Interviewer: What surface does this minibinder cover on bacterial ribosomal protein uL13?

Designer: A stretch of helices and loops where hydrophobic side chains and exposed backbone lie among many arginines and lysines. All structures and binding outcomes here are computed, not measured.

Interviewer: The target sequence is: MNKTQVHYTTPEERRWYIVSATDATLGRIAARVARVLRGKHKATFSPHIDGGDFVIVTDVDRIRVTGDKPRQKLYYRHSGHPGHLRAEELRHLLERRPGEVMMRAVRGMLPHNRIGARMLKRLRVYTGSEHPHAAQQPLPLP

The starting binder is: DYDEYYDMTEEEKIDQLVIMSLLFPDEFERIFEKFQERNGDVEFADLTFEQYQELYRMMIEYFDQ

Backbone model:
């Protein structure tokens, strides 16, 4: 029986998507990225099948967050909790390791288990507009 | 000063929830589980704006205790 896959996308074939961190605020970007990593953008989504796709986020050095005022008050009230990232550390992390901030923001929106960890591995973050994935022909993130 | 939390825009509340998940991951997870008991099996990324507002209030009330 001679068949080709030219006309089919296999259920396990993963696509690549791309978005700039400058397209929206951090929370908005993270939510859009998490949906695609989970496969929620597909009509065939099933919660027990890891059918998500790869996502490239560029320009993470230019992540935008909404204003400081409410964050300062909340963080001052709760500073010093053991094991928590303080507001000063978050601001410092945004300056020094913005890719980690994006990764952590997305991780908070994925299942906290082995499946979610696999989803997170499909997220690739880059400072600036350059990335090494041109061969995958990434599509604009939906 | 305290009115600042209640005057925030929807976008600001979403961003603050993400920031809280970064700063207070264990507390965020526990409160989100309670949120899901009331609101069903929903994911944080898929919440309606009304649901984000409810979750934000639950977080603030927890930390104000």
């Amino acid at each position: 029986m001679n068949k080709t896959q030219v006309h089919y996308t296999t259920p396990e074939e993963r696509r690549w998507y791309i978005v700039s961190a400058t397209d929206a605020t951090l929370g908005r970007i993270a939510a859009r990225v998490a949906r695609v990593l989970r496969g929620k953008h597909k009509a065939t989504f099933s919660p027990h099948i890891d059918g998500g796709d790869f996502v490239i986020v560029t320009d993470v050095d230019r992540i935008r967050v909404t204003g400081d005022k409410p964050r300062q008050k909340l963080y001052y009230r709760h500073s010093g909790h053991p094991g928590h990232l303080r507001a000063e550390e978050l601001r410092h992390l945004l300056e020094r390791r913005p890719g980690e901030v994006m990764m952590r923001a997305v991780r908070g929106m994925l299942p906290h288990n082995r499946i979610g960890a696999r989803m997170l591995k499909r997220l690739r973050v880059y400072t600036g507009s350059e990335h090494p994935h041109a061969a995958q022909q990434p599509l604009p993130l939906p | 000063d305290y009115d600042e939390y209640y005057d925030m825009t929807e976008e600001e509340k979403i961003d603050q929830l993400v920031i809280m998940s970064l700063l207070f991951p264990d507390e965020f997870e526990r409160i989100f589980e309670k949120f899901q008991e009331r609101n069903g099996d929903v994911e944080f990324a898929d919440l309606t704006f009304e649901q984000y507002q409810e979750l934000y209030r639950m977080m603030i009330e927890y930390f104000d205790q």

What does p.Met8Leu/p.Glu11Asp/p.Val18Lys do to the binder?

Designer: Predicted affinity falls, and no reliable pose emerges. Originally, helix 2 hydrogen-bonds to target Thr25 through Glu11 and rests Val18 against target Leu26, Gly27 and Ala105. Burying lysine there may be costly, though the mutations aren't tested separately.

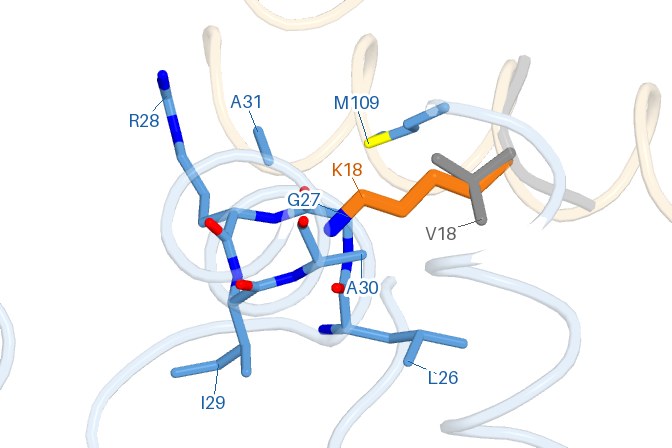
Binder p.Val18Lys overlaid on the earlier pose near target Leu26 and Gly27, with the old side chain gray, the new orange and target residues blue. Here and below, any dashes link polar atoms that lie close in one sampled model; the text counts only contacts that most of the models share.

Interviewer: And p.Leu22Val, also in helix 2?

Designer: Predicted affinity rises sharply, making this the running best. Leu22 touches only target Arg104; Val22 nestles against Val101, Arg104 and Ala105, and its backbone hydrogen-bonds to Arg104. The shorter, branched side chain probably lets the helix seat better. As the pose shifts, some contacts go, but binder Glu11 gains a salt bridge to target Arg28.

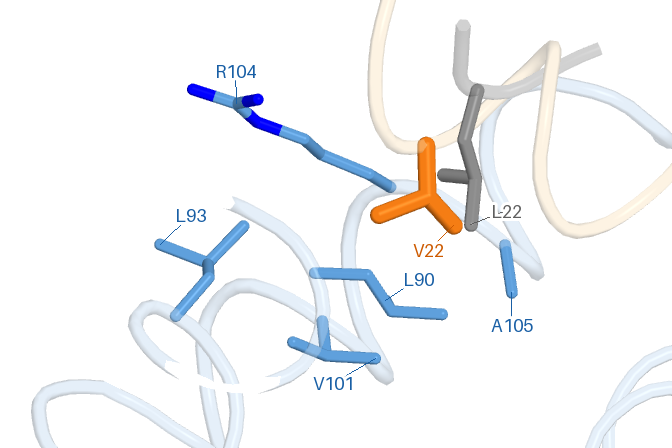
Binder p.Leu22Val beside target Val101, Arg104 and Ala105.

Interviewer: What about p.Ala45Asp, in a loop?

Designer: The predicted effect is strongly negative, leaving the binder's placement uncertain. Ala45 has no stable contact in the running best, so lost contacts don't explain it; perhaps a carboxylate fits poorly there.

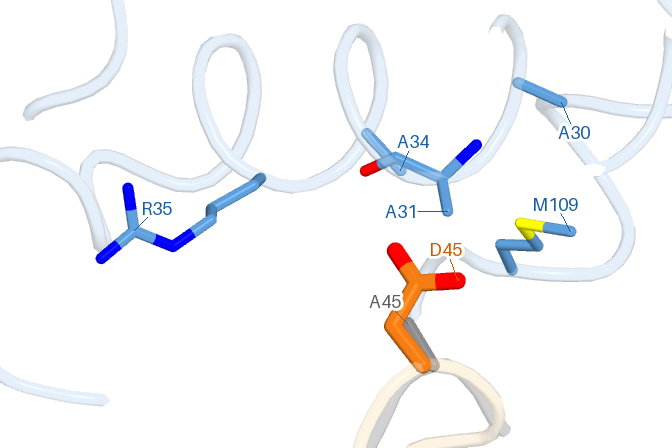
Binder p.Ala45Asp overlaid on the earlier pose near target Ala31, Ala34 and Met109.

Interviewer: How does p.Asp15Asn fare?

Designer: It is a poorer predicted binder. In helix 2, Asp15 only grazes target Thr25, whereas Asn15 hydrogen-bonds to the target backbone at Gly27 and Val65. The pose shifts, and the added bonds don't account for the decline.

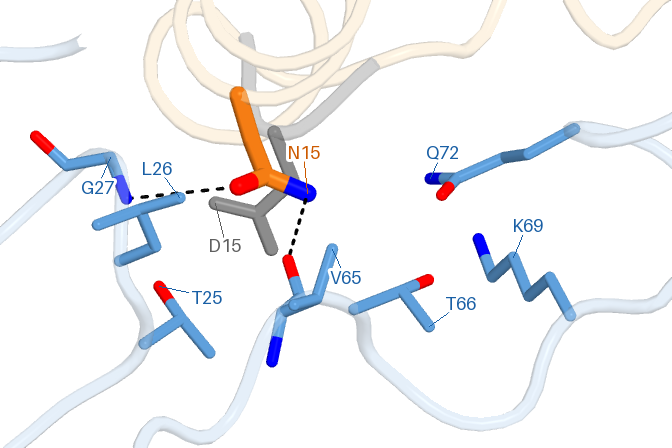
Binder p.Asp15Asn among target Thr25, Gly27 and Val65.

Interviewer: And p.Phe44Ile/p.Asp46Trp/p.Asp64Ala?

Designer: Predicted affinity falls. Ile44 keeps the loop's contact with target Met109, and Ala64 picks up target His78. Trp46 lies against target Arg35 and Lys40, but Asp46's salt bridge to Lys40 disappears, a plausible cost.

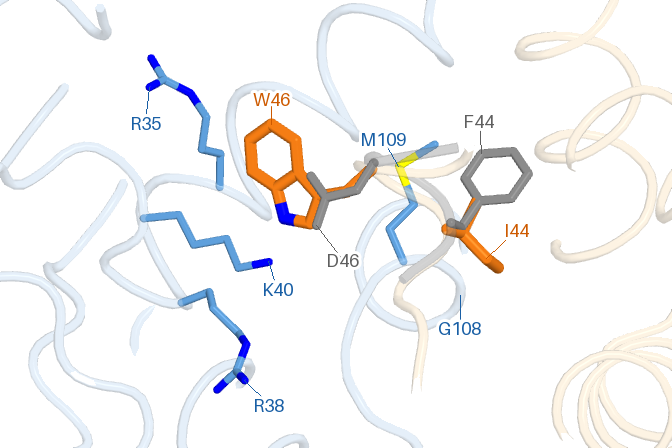
Binder p.Phe44Ile/p.Asp46Trp near target Arg35, Lys40 and Met109.

Interviewer: What does p.Glu43Lys do in that loop?

Designer: Predicted affinity falls steeply, with no dependable pose. Glu43 lies against target Arg38, so reversing its charge probably turns attraction into repulsion.

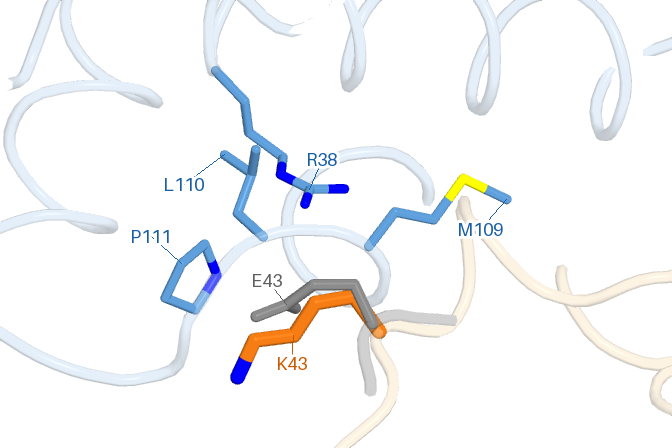
Binder p.Glu43Lys beside target Arg38 and Pro111.

Interviewer: What about p.Phe24Trp/p.Phe44Thr/p.Phe63Asn?

Designer: Predicted affinity is essentially unchanged, so the running best stays. Trp24 makes less contact with target Arg86 than Phe24 does, while Thr44 keeps target Met109 and hydrogen-bonds to Gly108's backbone. These effects may cancel. Binder position 63 has no lasting contact either way.

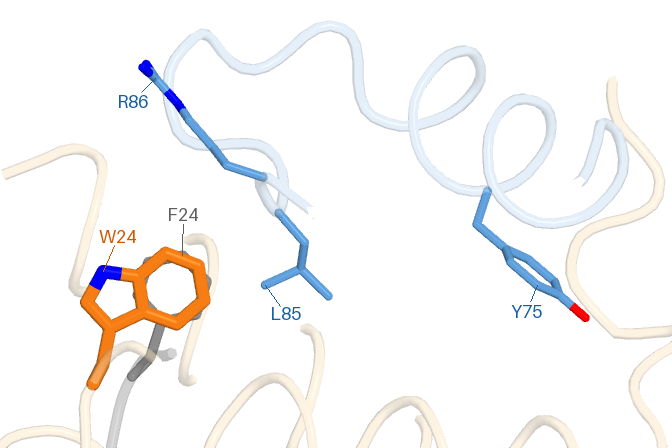
Binder p.Phe24Trp near target Tyr75 and Arg86.

Interviewer: And the candidate with p.Tyr6Phe/p.Gln16Leu/p.Glu29Lys/p.Ile60Val?

Designer: It is a much poorer predicted binder and can't be placed reliably. Glu29, in helix 3, pairs with target Arg107, which would probably repel lysine. Gln16's contacts with target Lys69 and Leu74 may suffer too.

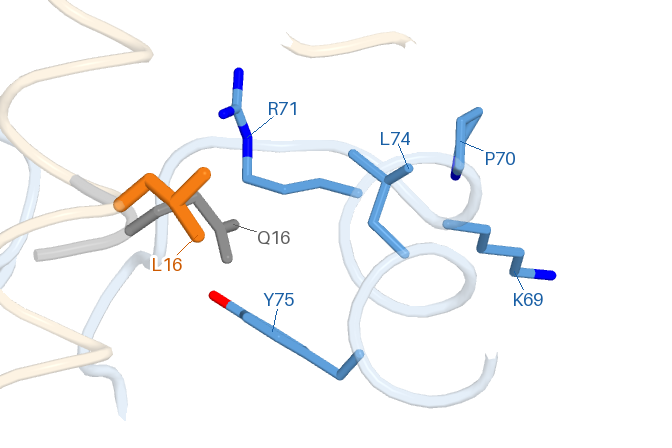
Binder p.Gln16Leu near target Lys69 and Leu74.

Interviewer: How about p.Tyr6Phe/p.Asp7His/p.Asp15Glu?

Designer: The predicted effect is positive, and all three join the running best. Binder positions 6 and 7 remain outside the interface. Where Asp15 brushes target Thr25, Glu15 hydrogen-bonds to target Gly27's backbone and leans on Thr66. Its extra reach may help, though it isn't isolated.

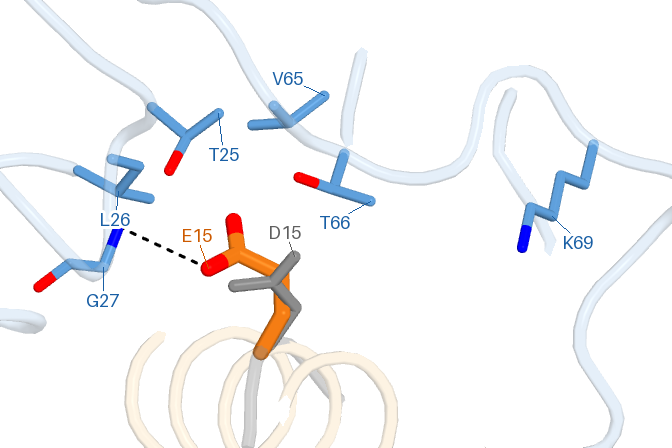
Binder p.Asp15Glu among target Thr25, Gly27 and Thr66.

Interviewer: And p.Glu27Asp, in helix 3?

Designer: The predicted effect is about neutral, and the mutation isn't kept. Neither side chain holds a contact with the target.

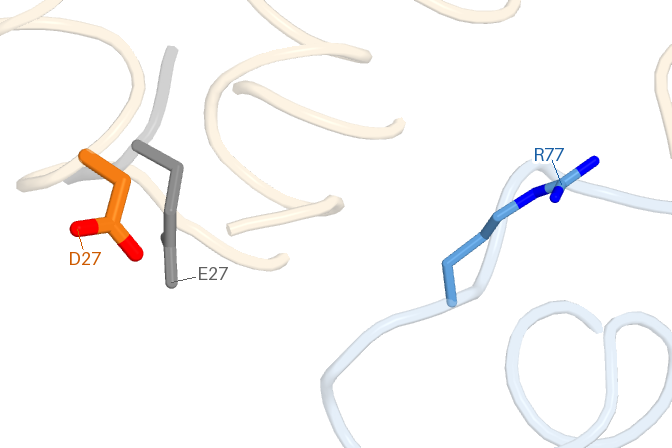
Binder p.Glu27Asp with target Arg77.

Interviewer: What comes of p.Glu15Gln/p.Gln16Tyr/p.Phe24Tyr/p.Phe28Tyr?

Designer: Predicted affinity rises, and this becomes the running best. Loop residue Tyr24 hydrogen-bonds to target Glu89, which phenylalanine's side chain cannot do. Gln15 loses the bond to target Gly27 but touches Thr66 and Leu74. Position 16 trades target Gln72 for glancing contacts, and position 28 stays on target Gly108. Binder Ile19 and Met20 also gain packing as the pose shifts, so no single mutation can take the credit.

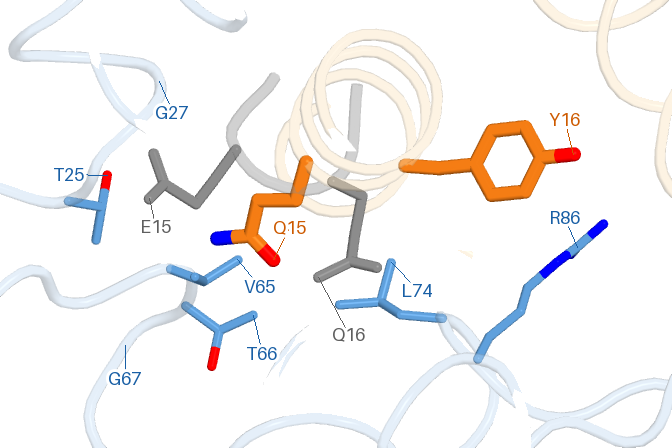
Binder p.Glu15Gln/p.Gln16Tyr near target Thr66, Leu74 and Arg86.

Interviewer: And p.Gln15Arg/p.Val18Ile/p.Tyr24Leu/p.Glu29Ser?

Designer: This is a far poorer predicted binder, docked in a different way. The hydrogen bond to target Glu89 and salt bridge to target Arg107 vanish, and Arg15 sits near the like-charged target Arg86. Ile18 and Leu24 land on other patches, suggesting the original fit is disrupted.

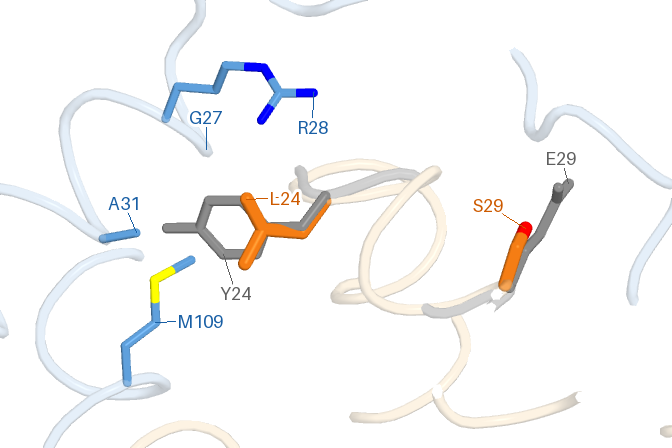
Binder p.Tyr24Leu/p.Glu29Ser with target Gly27, Arg28 and Met109, the old binder overlaid on the new pose.

Interviewer: What about p.Met8Phe/p.Val18Ala/p.Met20Thr?

Designer: Predicted affinity falls. Ala18 only skims the target where Val18 fits against target Leu26 and Gly27, and Thr20 loses Met20's contact with target Arg86. Phe8 moves from target Lys73 to Arg71 and Tyr75. New hydrogen bonds elsewhere apparently don't offset the thinner packing along helix 2.

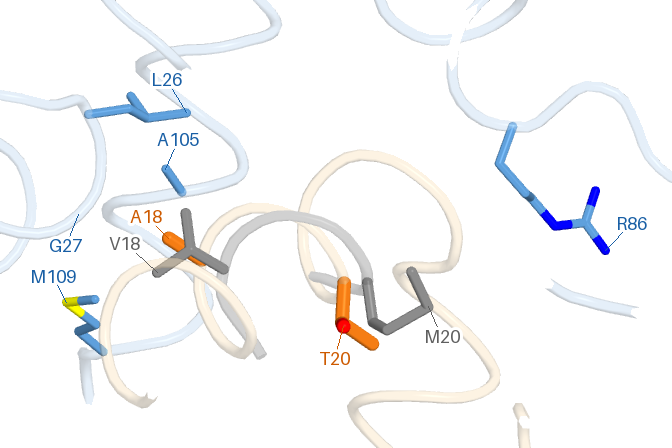
Binder p.Val18Ala/p.Met20Thr near target Leu26, Gly27 and Arg86.

Interviewer: How does p.Met8Ala/p.Glu12Asp/p.Gln15Leu/p.Phe44Leu turn out?

Designer: The predicted effect is strongly negative. Target Lys73 loses both Met8's packing and Glu12's salt bridge, although Asp12 still pairs with target Arg71. Leu15 touches target Val65 instead of Leu74, and Leu44 stays on target Met109. Shorter reach at binder positions 8 and 12 may contribute.

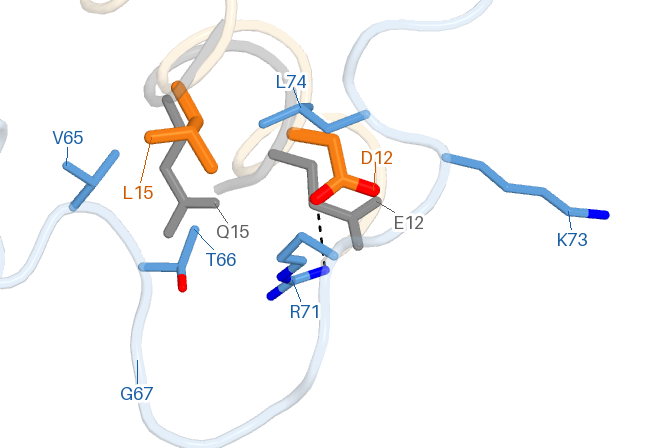
Binder p.Glu12Asp/p.Gln15Leu near target Thr66, Arg71 and Lys73.

Interviewer: And p.Ile19Val/p.Tyr24Ile/p.Glu29Ile?

Designer: That candidate is a poorer predicted binder. Val19 keeps target Tyr75 and gains Leu90, but loses Val65 and Leu74. The isoleucines cannot reproduce Tyr24's hydrogen bond to target Glu89 or Glu29's salt bridge to target Arg107. Any of these losses could matter.

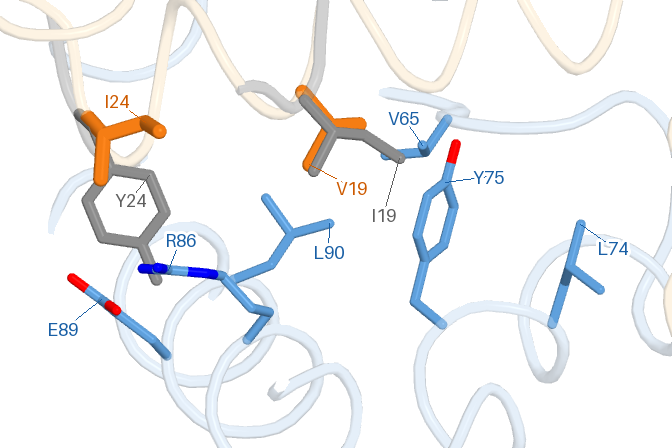
Binder p.Ile19Val/p.Tyr24Ile near target Val65, Tyr75 and Glu89.

Interviewer: What does p.Glu11Gln/p.Tyr16Phe/p.Phe32Leu do?

Designer: Predicted affinity falls sharply. Neutral Gln11 still touches target Arg28 but forfeits the salt bridge. Phe16 engages target Tyr75, Leu32 keeps target His112, and binder Ile19 and Met20 lose some packing. Both the missing charge and the shifted pose may be responsible.

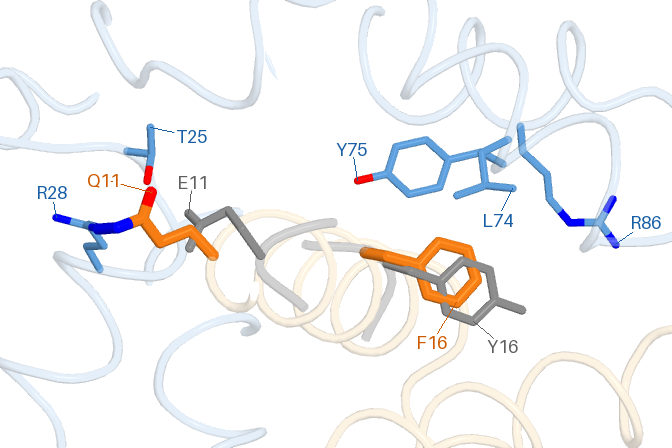
Binder p.Glu11Gln/p.Tyr16Phe near target Arg28 and Tyr75.

Interviewer: Which design is best overall?

Designer: The one carrying p.Tyr6Phe/p.Asp7His/p.Asp15Gln/p.Gln16Tyr/p.Leu22Val/p.Phe24Tyr/p.Phe28Tyr. It is a far better predicted binder than the start, with a confidently modelled interface.

Its sequence is: DYDEYFHMTEEEKIQYLVIMSVLYPDEYERIFEKFQERNGDVEFADLTFEQYQELYRMMIEYFDQ

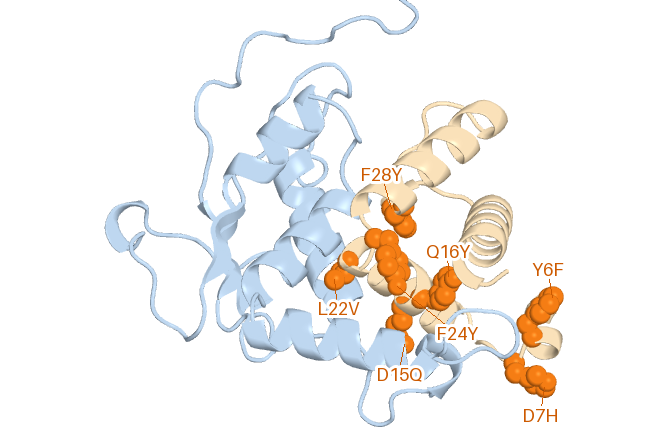
The whole complex, with the target pale blue, the binder pale orange and side chains that differ from the start as orange spheres.

Interviewer: So what does this target want from a binder?

Designer: The predictions favor branched hydrophobic side chains along helix 2: Val18 against target Leu26 and Gly27, Ile19 against target Val65, Leu74 and Tyr75, and, most clearly, compact Val22 against target Val101 and Ala105. With less certainty, they favor glutamine or glutamate at binder position 15, and Tyr24 bonding to target Glu89.

Around that center, they favor acids facing the target's basic residues: Glu11 to Arg28, Glu12 to Arg71 and Lys73, Glu29 to Arg107, Glu43 to Arg38, and Asp46 to Lys40. Avoid lysine at binder position 43, aspartate at 45 and asparagine at 15. Combined mutations also argue against neutralizing those acids, or shrinking or charging the helix's hydrophobic face at position 18.